# Side-chain swaps in a minibinder against a Bosea DUF736 protein

Target sequence: MAVIGEFKSNGNGIVGNVRTLSVRFQARLHPIERVSRDAPDFRVTGNGAEVGAGWNAVSGDGEPYISLKLDDPSFNAPITAALWPGETEGDYTLIWNRPKREA

Starting binder sequence: PGPFADFTPEQKAEFHADMSEWKAQRLAQILREARELGLSDAETADRVRRMERVFNRIMRAHAAS

Modelled complex:
Amino acid sequence: MAVIGEFKSNGNGIVGNVRTLSVRFQARLHPIERVSRDAPDFRVTGNGAEVGAGWNAVSGDGEPYISLKLDDPSFNAPITAALWPGETEGDYTLIWNRPKREA
Amino acid sequence: PGPFADFTPEQKAEFHADMSEWKAQRLAQILREARELGLSDAETADRVRRMERVFNRIMRAHAAS
Repeated sequence: MAVIGEFKSNGNGIVGNVRTLSVRFQARLHPIERVSRDAPDFRVTGNGAEVGAGWNAVSGDGEPYISLKLDDPSFNAPITAALWPGETEGDYTLIWNRPKREA
Repeated sequence: PGPFADFTPEQKAEFHADMSEWKAQRLAQILREARELGLSDAETADRVRRMERVFNRIMRAHAAS
């Protein structure tokens, strides 16, 4: 299962739902001012609680995306995903694939 | 490095299969919605093109990783 959410940009951030077989929550990416080179560009909340961070990134092919790392005590494992521009301006598609083993 | 840099060949193949299924399901949904809303052929084709642009962008990034 690769697609786990749909998001929309508004004036205050990027908002959508994360839905997998075991978890479902509303998420919001809040733009933040970076304090260092490796600091995230977004703080991510889920149902009002902080659940992770996001980084503006560029793929090896030059396409922009947002890298997300989400974790919460209620998750069985951290969720690593990418938020790609969607079908319409301001829309995003959240893409995830859970590997069976680590490379 | 792209978001797929740590994928094994097996994980890349699973990703391709998952994305292909998503594209097929999304296409079926677009066509169903177009009928329900009474969209013109041109409006329907535009929605399909937009979906294909998203799919191709993601697959191109995956291939480059």

The target is a DUF736 domain-containing protein from an unclassified Bosea, possibly a single domain of it. Its site combines nonpolar residues (A2, V3, W84, I95) with acidic ones (D61, E63, E87) and a loop running from W96 to K100. The 65-residue binder meets this surface with an N-terminal loop and two helices.

All structures here are computational predictions, and each outcome is scored at the modelled interface rather than measured. Each candidate is made from the baseline, the best design so far, and compared with it.

## P3->I + V54->R + I58->M

This candidate is predicted to bind worse. In the baseline, binder P3 rests on target Y65, A82 and W84, V54 on target G86 and E87, and I58 on target W84 and I95. The candidate cannot be placed reliably, so a disturbed fit around W84 is only a guess.

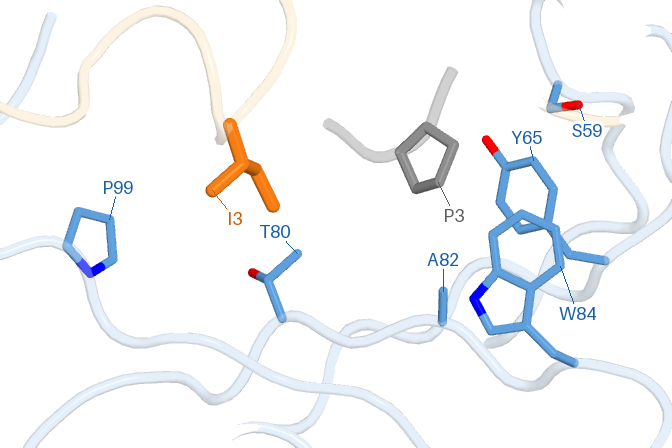
P3->I, laid onto the baseline pose near target Y65, A82 and W84, with the old side chain gray, the new one orange and target residues blue. Here and below, any dashes link polar atoms that lie close in one sampled model; the text follows the consensus of the predictions, so the two can differ.

## W22->A + R57->I

Predicted binding is reduced. Binder W22 covers target V3, while R57 pairs with target E63 and hydrogen-bonds to the P85 backbone. Alanine lacks the bulk and isoleucine the polar group for these roles, which may explain why no dependable pose emerges.

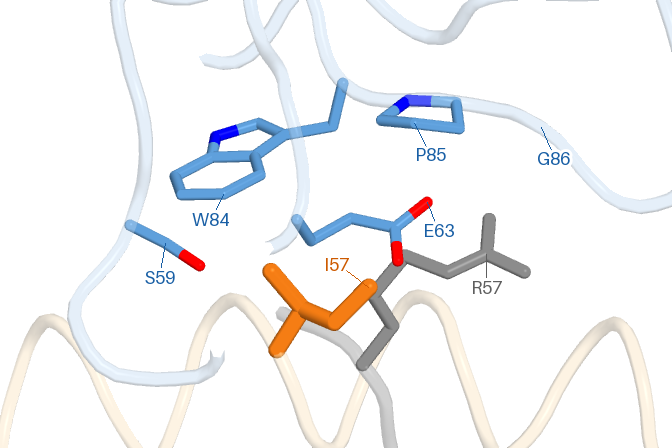
R57->I beside target E63, W84 and P85.

## R50->Q + R57->W

The pair is inferior by the score. These helix 2 arginines lie against target E87 and E63, respectively. Removing positive charge beside an acidic surface is plausibly unfavorable, although the new contacts are too uncertain to read.

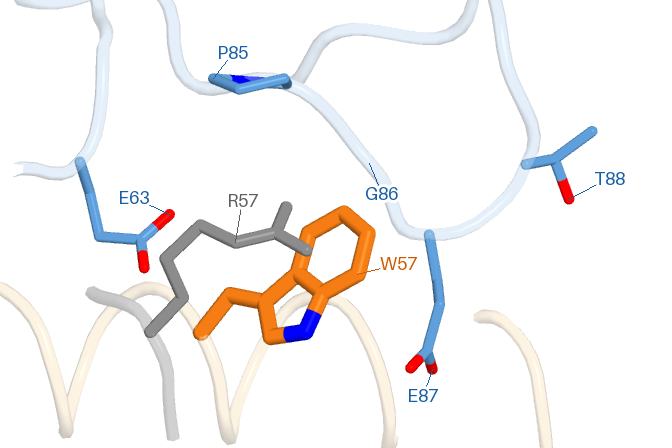
R57->W near target E63, P85 and E87.

## F7->M + R26->N

This candidate is predicted to bind worse. Binder F7 has no steady partner, whereas R26 forms a salt bridge with target E87 that short, neutral asparagine cannot reproduce. That is a possible cause, but the model does not settle on a placement.

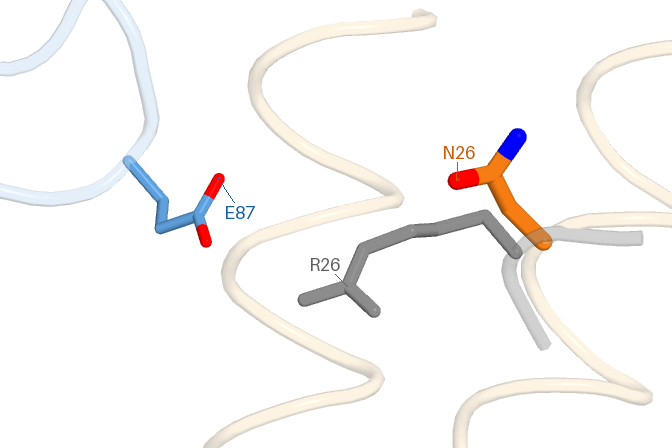
R26->N with target E87.

## R50->G + R57->L

Predicted binding is reduced. The binder again gives up the arginines facing target E87 and E63, and its pose is uncertain. Besides the loss of charge, flexible glycine may destabilize helix 2.

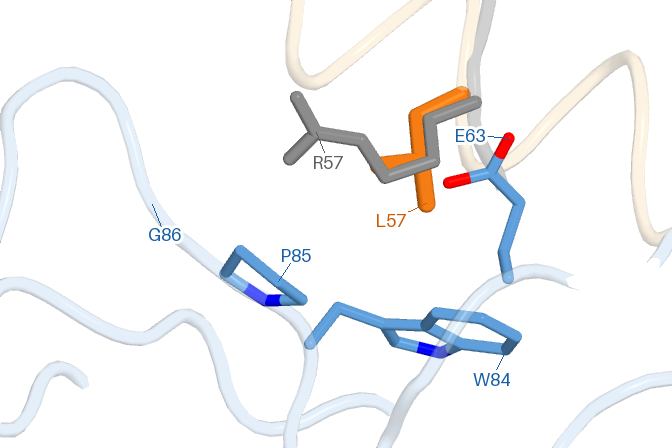
R57->L beside target E63, P85 and G86.

## E14->Y + R50->L

By the score this candidate is inferior, so the starting design remains the baseline. There, binder E14 makes no steady contact and R50 leans on target E87. Leucine seems a poor partner for a carboxylate, though no trustworthy pose is available to show it.

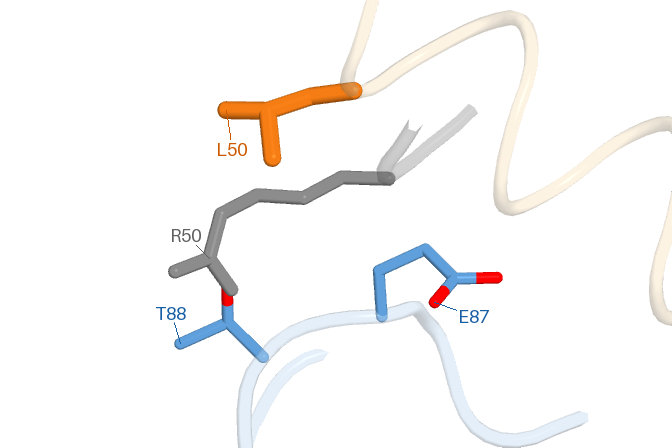
R50->L near target E87 and T88.

## G2->S + Q11->H + V54->F

Predicted binding is greatly improved, and all three swaps enter the baseline. Binder F54 keeps valine's contacts with target G86 and E87 and extends to P85 and T93, suggesting that the ring fills space valine leaves open. Binder H11 newly reaches target R98, while S2 has no steady partner where glycine only grazed the target.

Binder R57 gains a hydrogen bond to the target G86 backbone and loses its salt bridge with target E63, so that bridge appears dispensable. The gain cannot be assigned to any single swap.

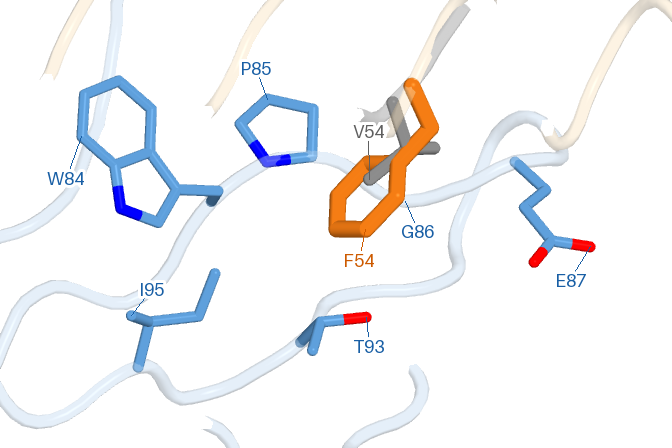
V54->F among target P85, G86, E87 and T93.

## F54->Y + R60->K

This candidate is predicted to bind far worse. Tyrosine adds a hydroxyl that may not fit where binder F54 meets target P85 and T93. Lysine keeps the charge of R60 but lacks the forked head that bridges target D61 and E63. Without a reliable pose, either explanation remains open.

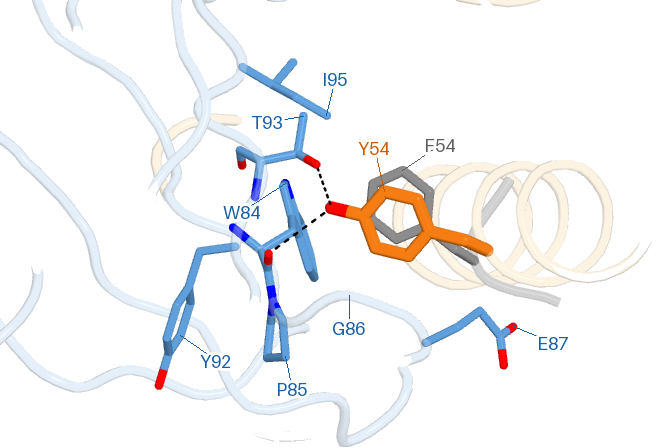
F54->Y near target P85, Y92 and T93.

## H11->T + M51->I

The result is inferior by the score. Binder T11 still touches target R98, but I51 loses methionine's contact with target E87. Binder R53 replaces R26 as the salt-bridge partner of E87, and F54 shifts from target P85 to W84. The new contacts apparently do not repay the lost ones.

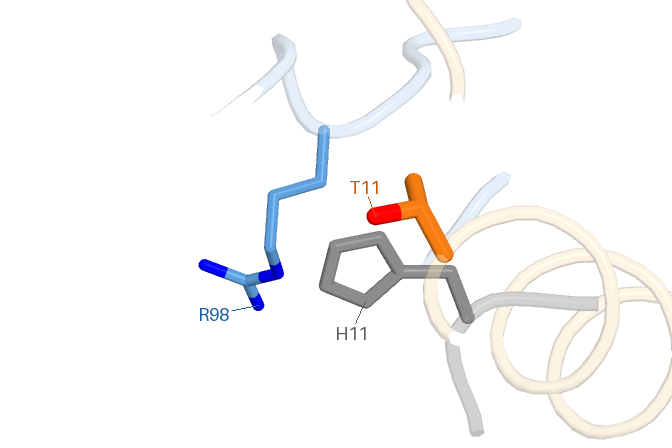
H11->T beside target R98.

## W22->Y + A64->L

Predicted binding is sharply reduced. Locally the swaps look helpful: binder Y22 keeps target V3 and adds a hydrogen bond to target E6, while L64 presses on target D61, which alanine only brushes. The cost may lie elsewhere, since binder E14 loses a salt bridge with target R98, M19 leaves target V3, and R26 stops packing against target E87.

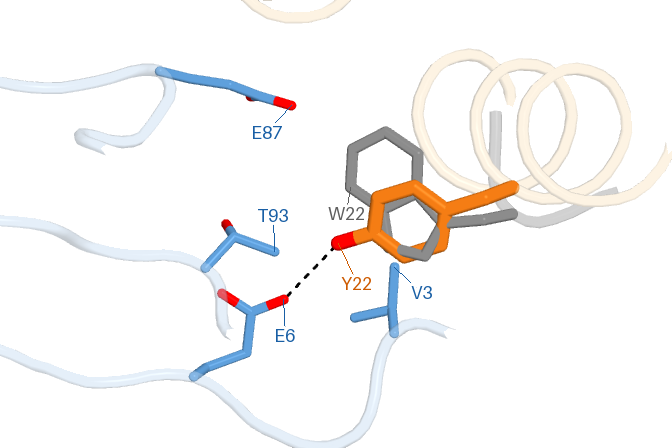
W22->Y near target V3 and E6.

## D6->M + F54->M

This pair is predicted to bind worse. Binder position 6 touches target K100 either way. M54 retains target G86 and E87 but gives up P85 and T93, and binder R57 loses its bond to the G86 backbone. A flexible chain seems to cover this patch less well than a phenyl ring.

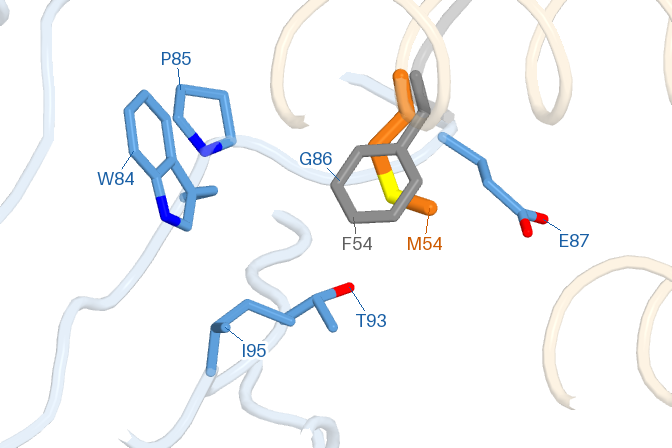
F54->M among target P85, G86, E87 and T93.

## F7->M + E36->R

The candidate is superior by the score, and both swaps are carried forward. Unlike phenylalanine, binder M7 reaches target N97, and binder F4 and F15 now join it there. Position 36 has no steady contact before or after, though a longer-range charge effect is possible. The earlier setback with F7->M may therefore reflect R26->N or the different baseline.

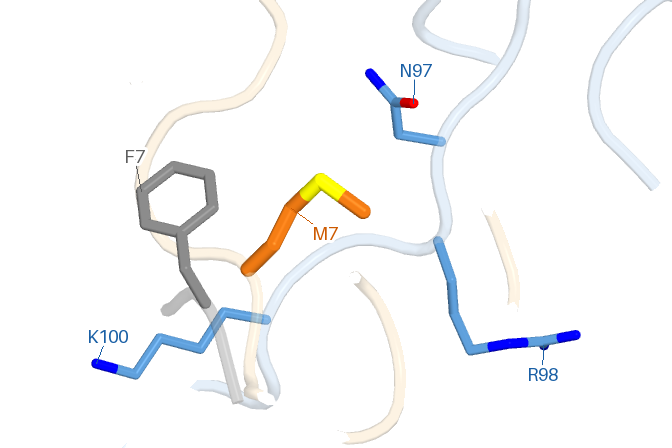
F7->M beside target N97, R98 and K100.

## W22->F + R60->K

Predicted binding is reduced. Binder F22 keeps target V3 and adds M1, but binder F15 trades target A2 and I95 for M1, and E14 loses its bridge to target R98. Binder K60 touches target D61 without retaining arginine's salt bridge to E63. Both a shifted helix 1 and weaker charge pairing could contribute.

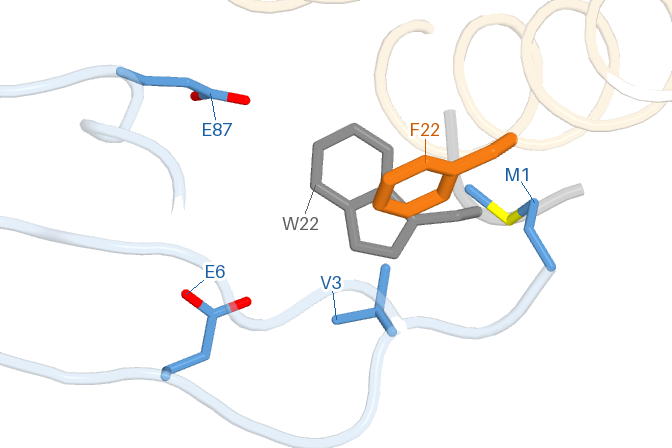
W22->F near target M1 and V3.

## I58->V + H62->F

This candidate is predicted to bind far better and becomes the baseline. Binder V58 touches target W84 and I95 just as isoleucine does, and position 62 has no steady partner in either form.

The new contacts arise in the binder's N-terminal loop: the S2 and A5 backbones hydrogen-bond to target Y65 and N97, respectively, and P3 reaches target S59. The binder may seat differently, but the contacts at the swapped positions do not explain the gain.

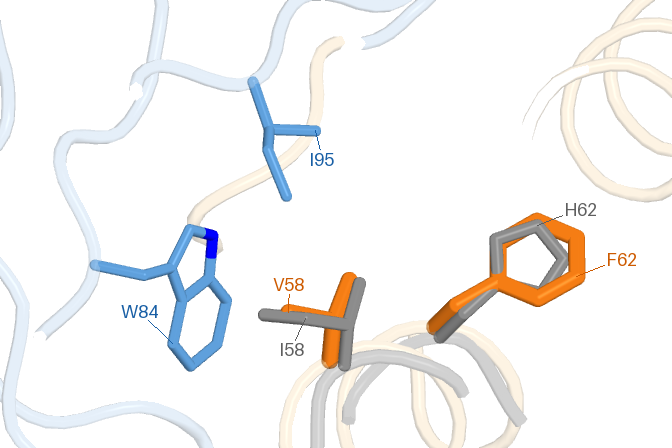
I58->V + H62->F with target W84 and I95.

## S2->P + F54->Q

By the score, this pair is far inferior. Proline restricts the backbone and removes its amide hydrogen where binder S2 bonds to target Y65. Glutamine puts a polar chain in place of the ring spanning target P85, G86, E87 and T93. Either could account for the lack of a dependable pose.

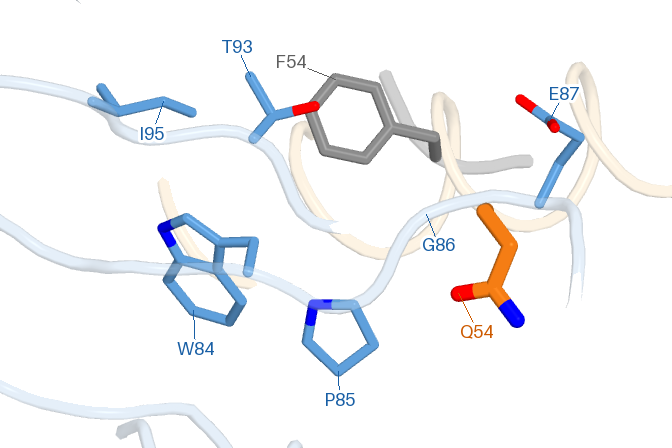
F54->Q near target P85, G86, E87 and T93.

## H11->L + F15->H

Predicted binding is greatly reduced. Binder L11 keeps target R98 and adds K100, but H15 only skims target A2, I95 and N97, against which phenylalanine sits firmly. The backbone bonds from binder S2 and A5 also vanish. Histidine is probably too polar for this largely nonpolar patch, and a new bridge from binder D18 to target R98 does not compensate.

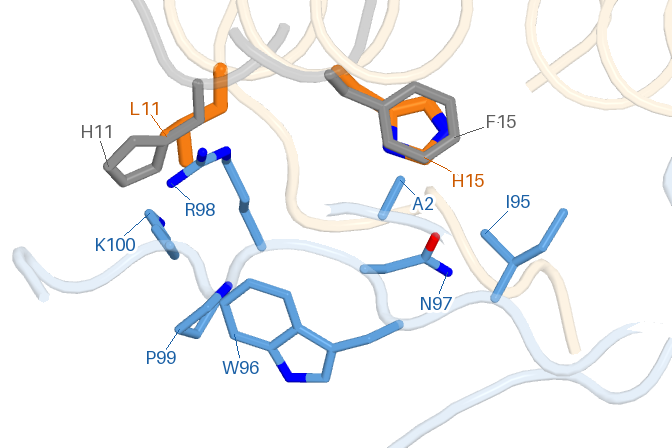
H11->L + F15->H near target A2, I95, N97 and R98.

## P1->F + P3->Y + M51->Y

The candidate is predicted to bind much worse. In the baseline, binder P1 hardly meets the target, P3 nestles against target S59, Y65 and W84, and M51 lies on target E87. Bulky rings may crowd these sites, and losing prolines may loosen the loop, but the placement is too uncertain to tell.

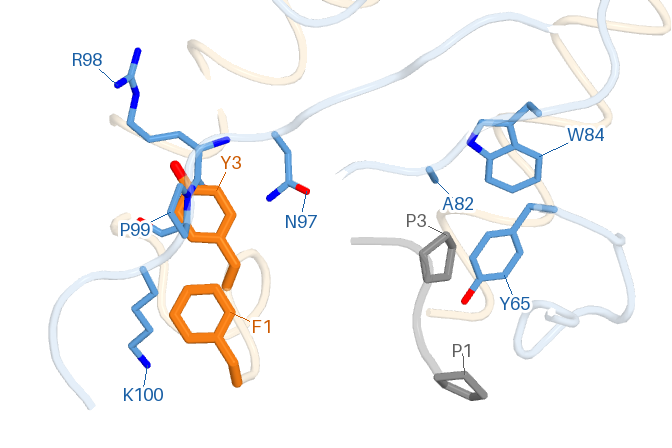
P1->F + P3->Y, laid onto the baseline pose near target Y65, W84 and P99.

## P1->S + E14->D

Predicted binding is reduced. Binder S1 takes over the backbone bond to target Y65 from S2, while P3 leaves target S59 and F4 leaves target N97. Binder D14 loses glutamate's salt bridge with target R98, probably because it is one carbon shorter.

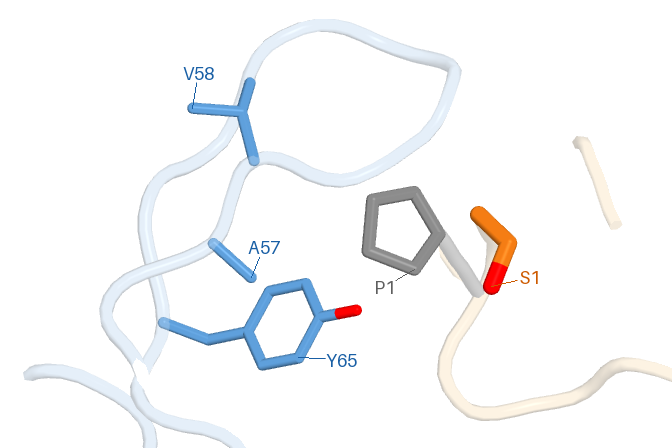
P1->S beside target A57, V58 and Y65.

## What the target asks of a binder

The best design overall: PSPFADMTPEHKAEFHADMSEWKAQRLAQILREARRLGLSDAETADRVRRMERFFNRVMRAFAAS

It carries G2->S + F7->M + Q11->H + E36->R + V54->F + I58->V + H62->F and is predicted to bind far better than the start, with a confidently modelled interface.

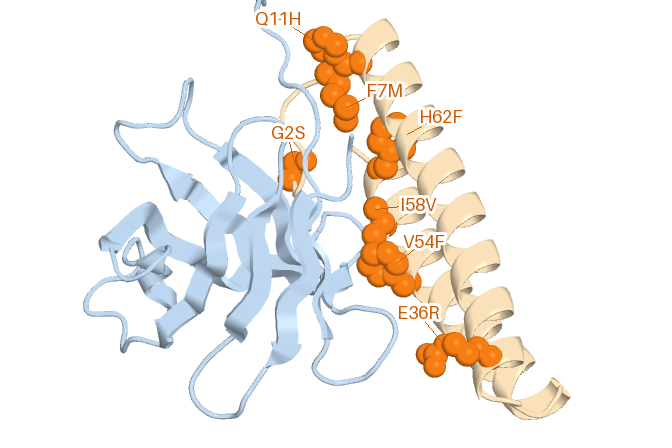
The final complex, with the target pale blue, the binder pale orange and the side chains that differ from the start as orange spheres.

Because every swap is tested alongside others, preferences at single positions are inferences. On binder helix 2, the predictions favor phenylalanine at 54 over target P85 to E87 and T93, and a compact nonpolar residue at 58 against target W84 and I95, in the company of binder F62. They also favor keeping binder M51 and the arginines at 26, 50, 57 and 60 facing the target's acidic residues.

On helix 1, they favor F15 and W22 against the target's nonpolar A2, I95 and V3, with H11 and a full-length glutamate at 14 beside target R98. In the binder loop, they favor P3 against target Y65 and W84, M7 against target N97, and a backbone able to hydrogen-bond to Y65 and N97.

The predictions argue against removing those arginines, making position 15 or 54 more polar, and crowding the N-terminus with aromatic rings. Even conservative swaps such as F54->Y, W22->F, R60->K and E14->D appear only in candidates that score worse, suggesting that shape and reach matter here along with chemical class.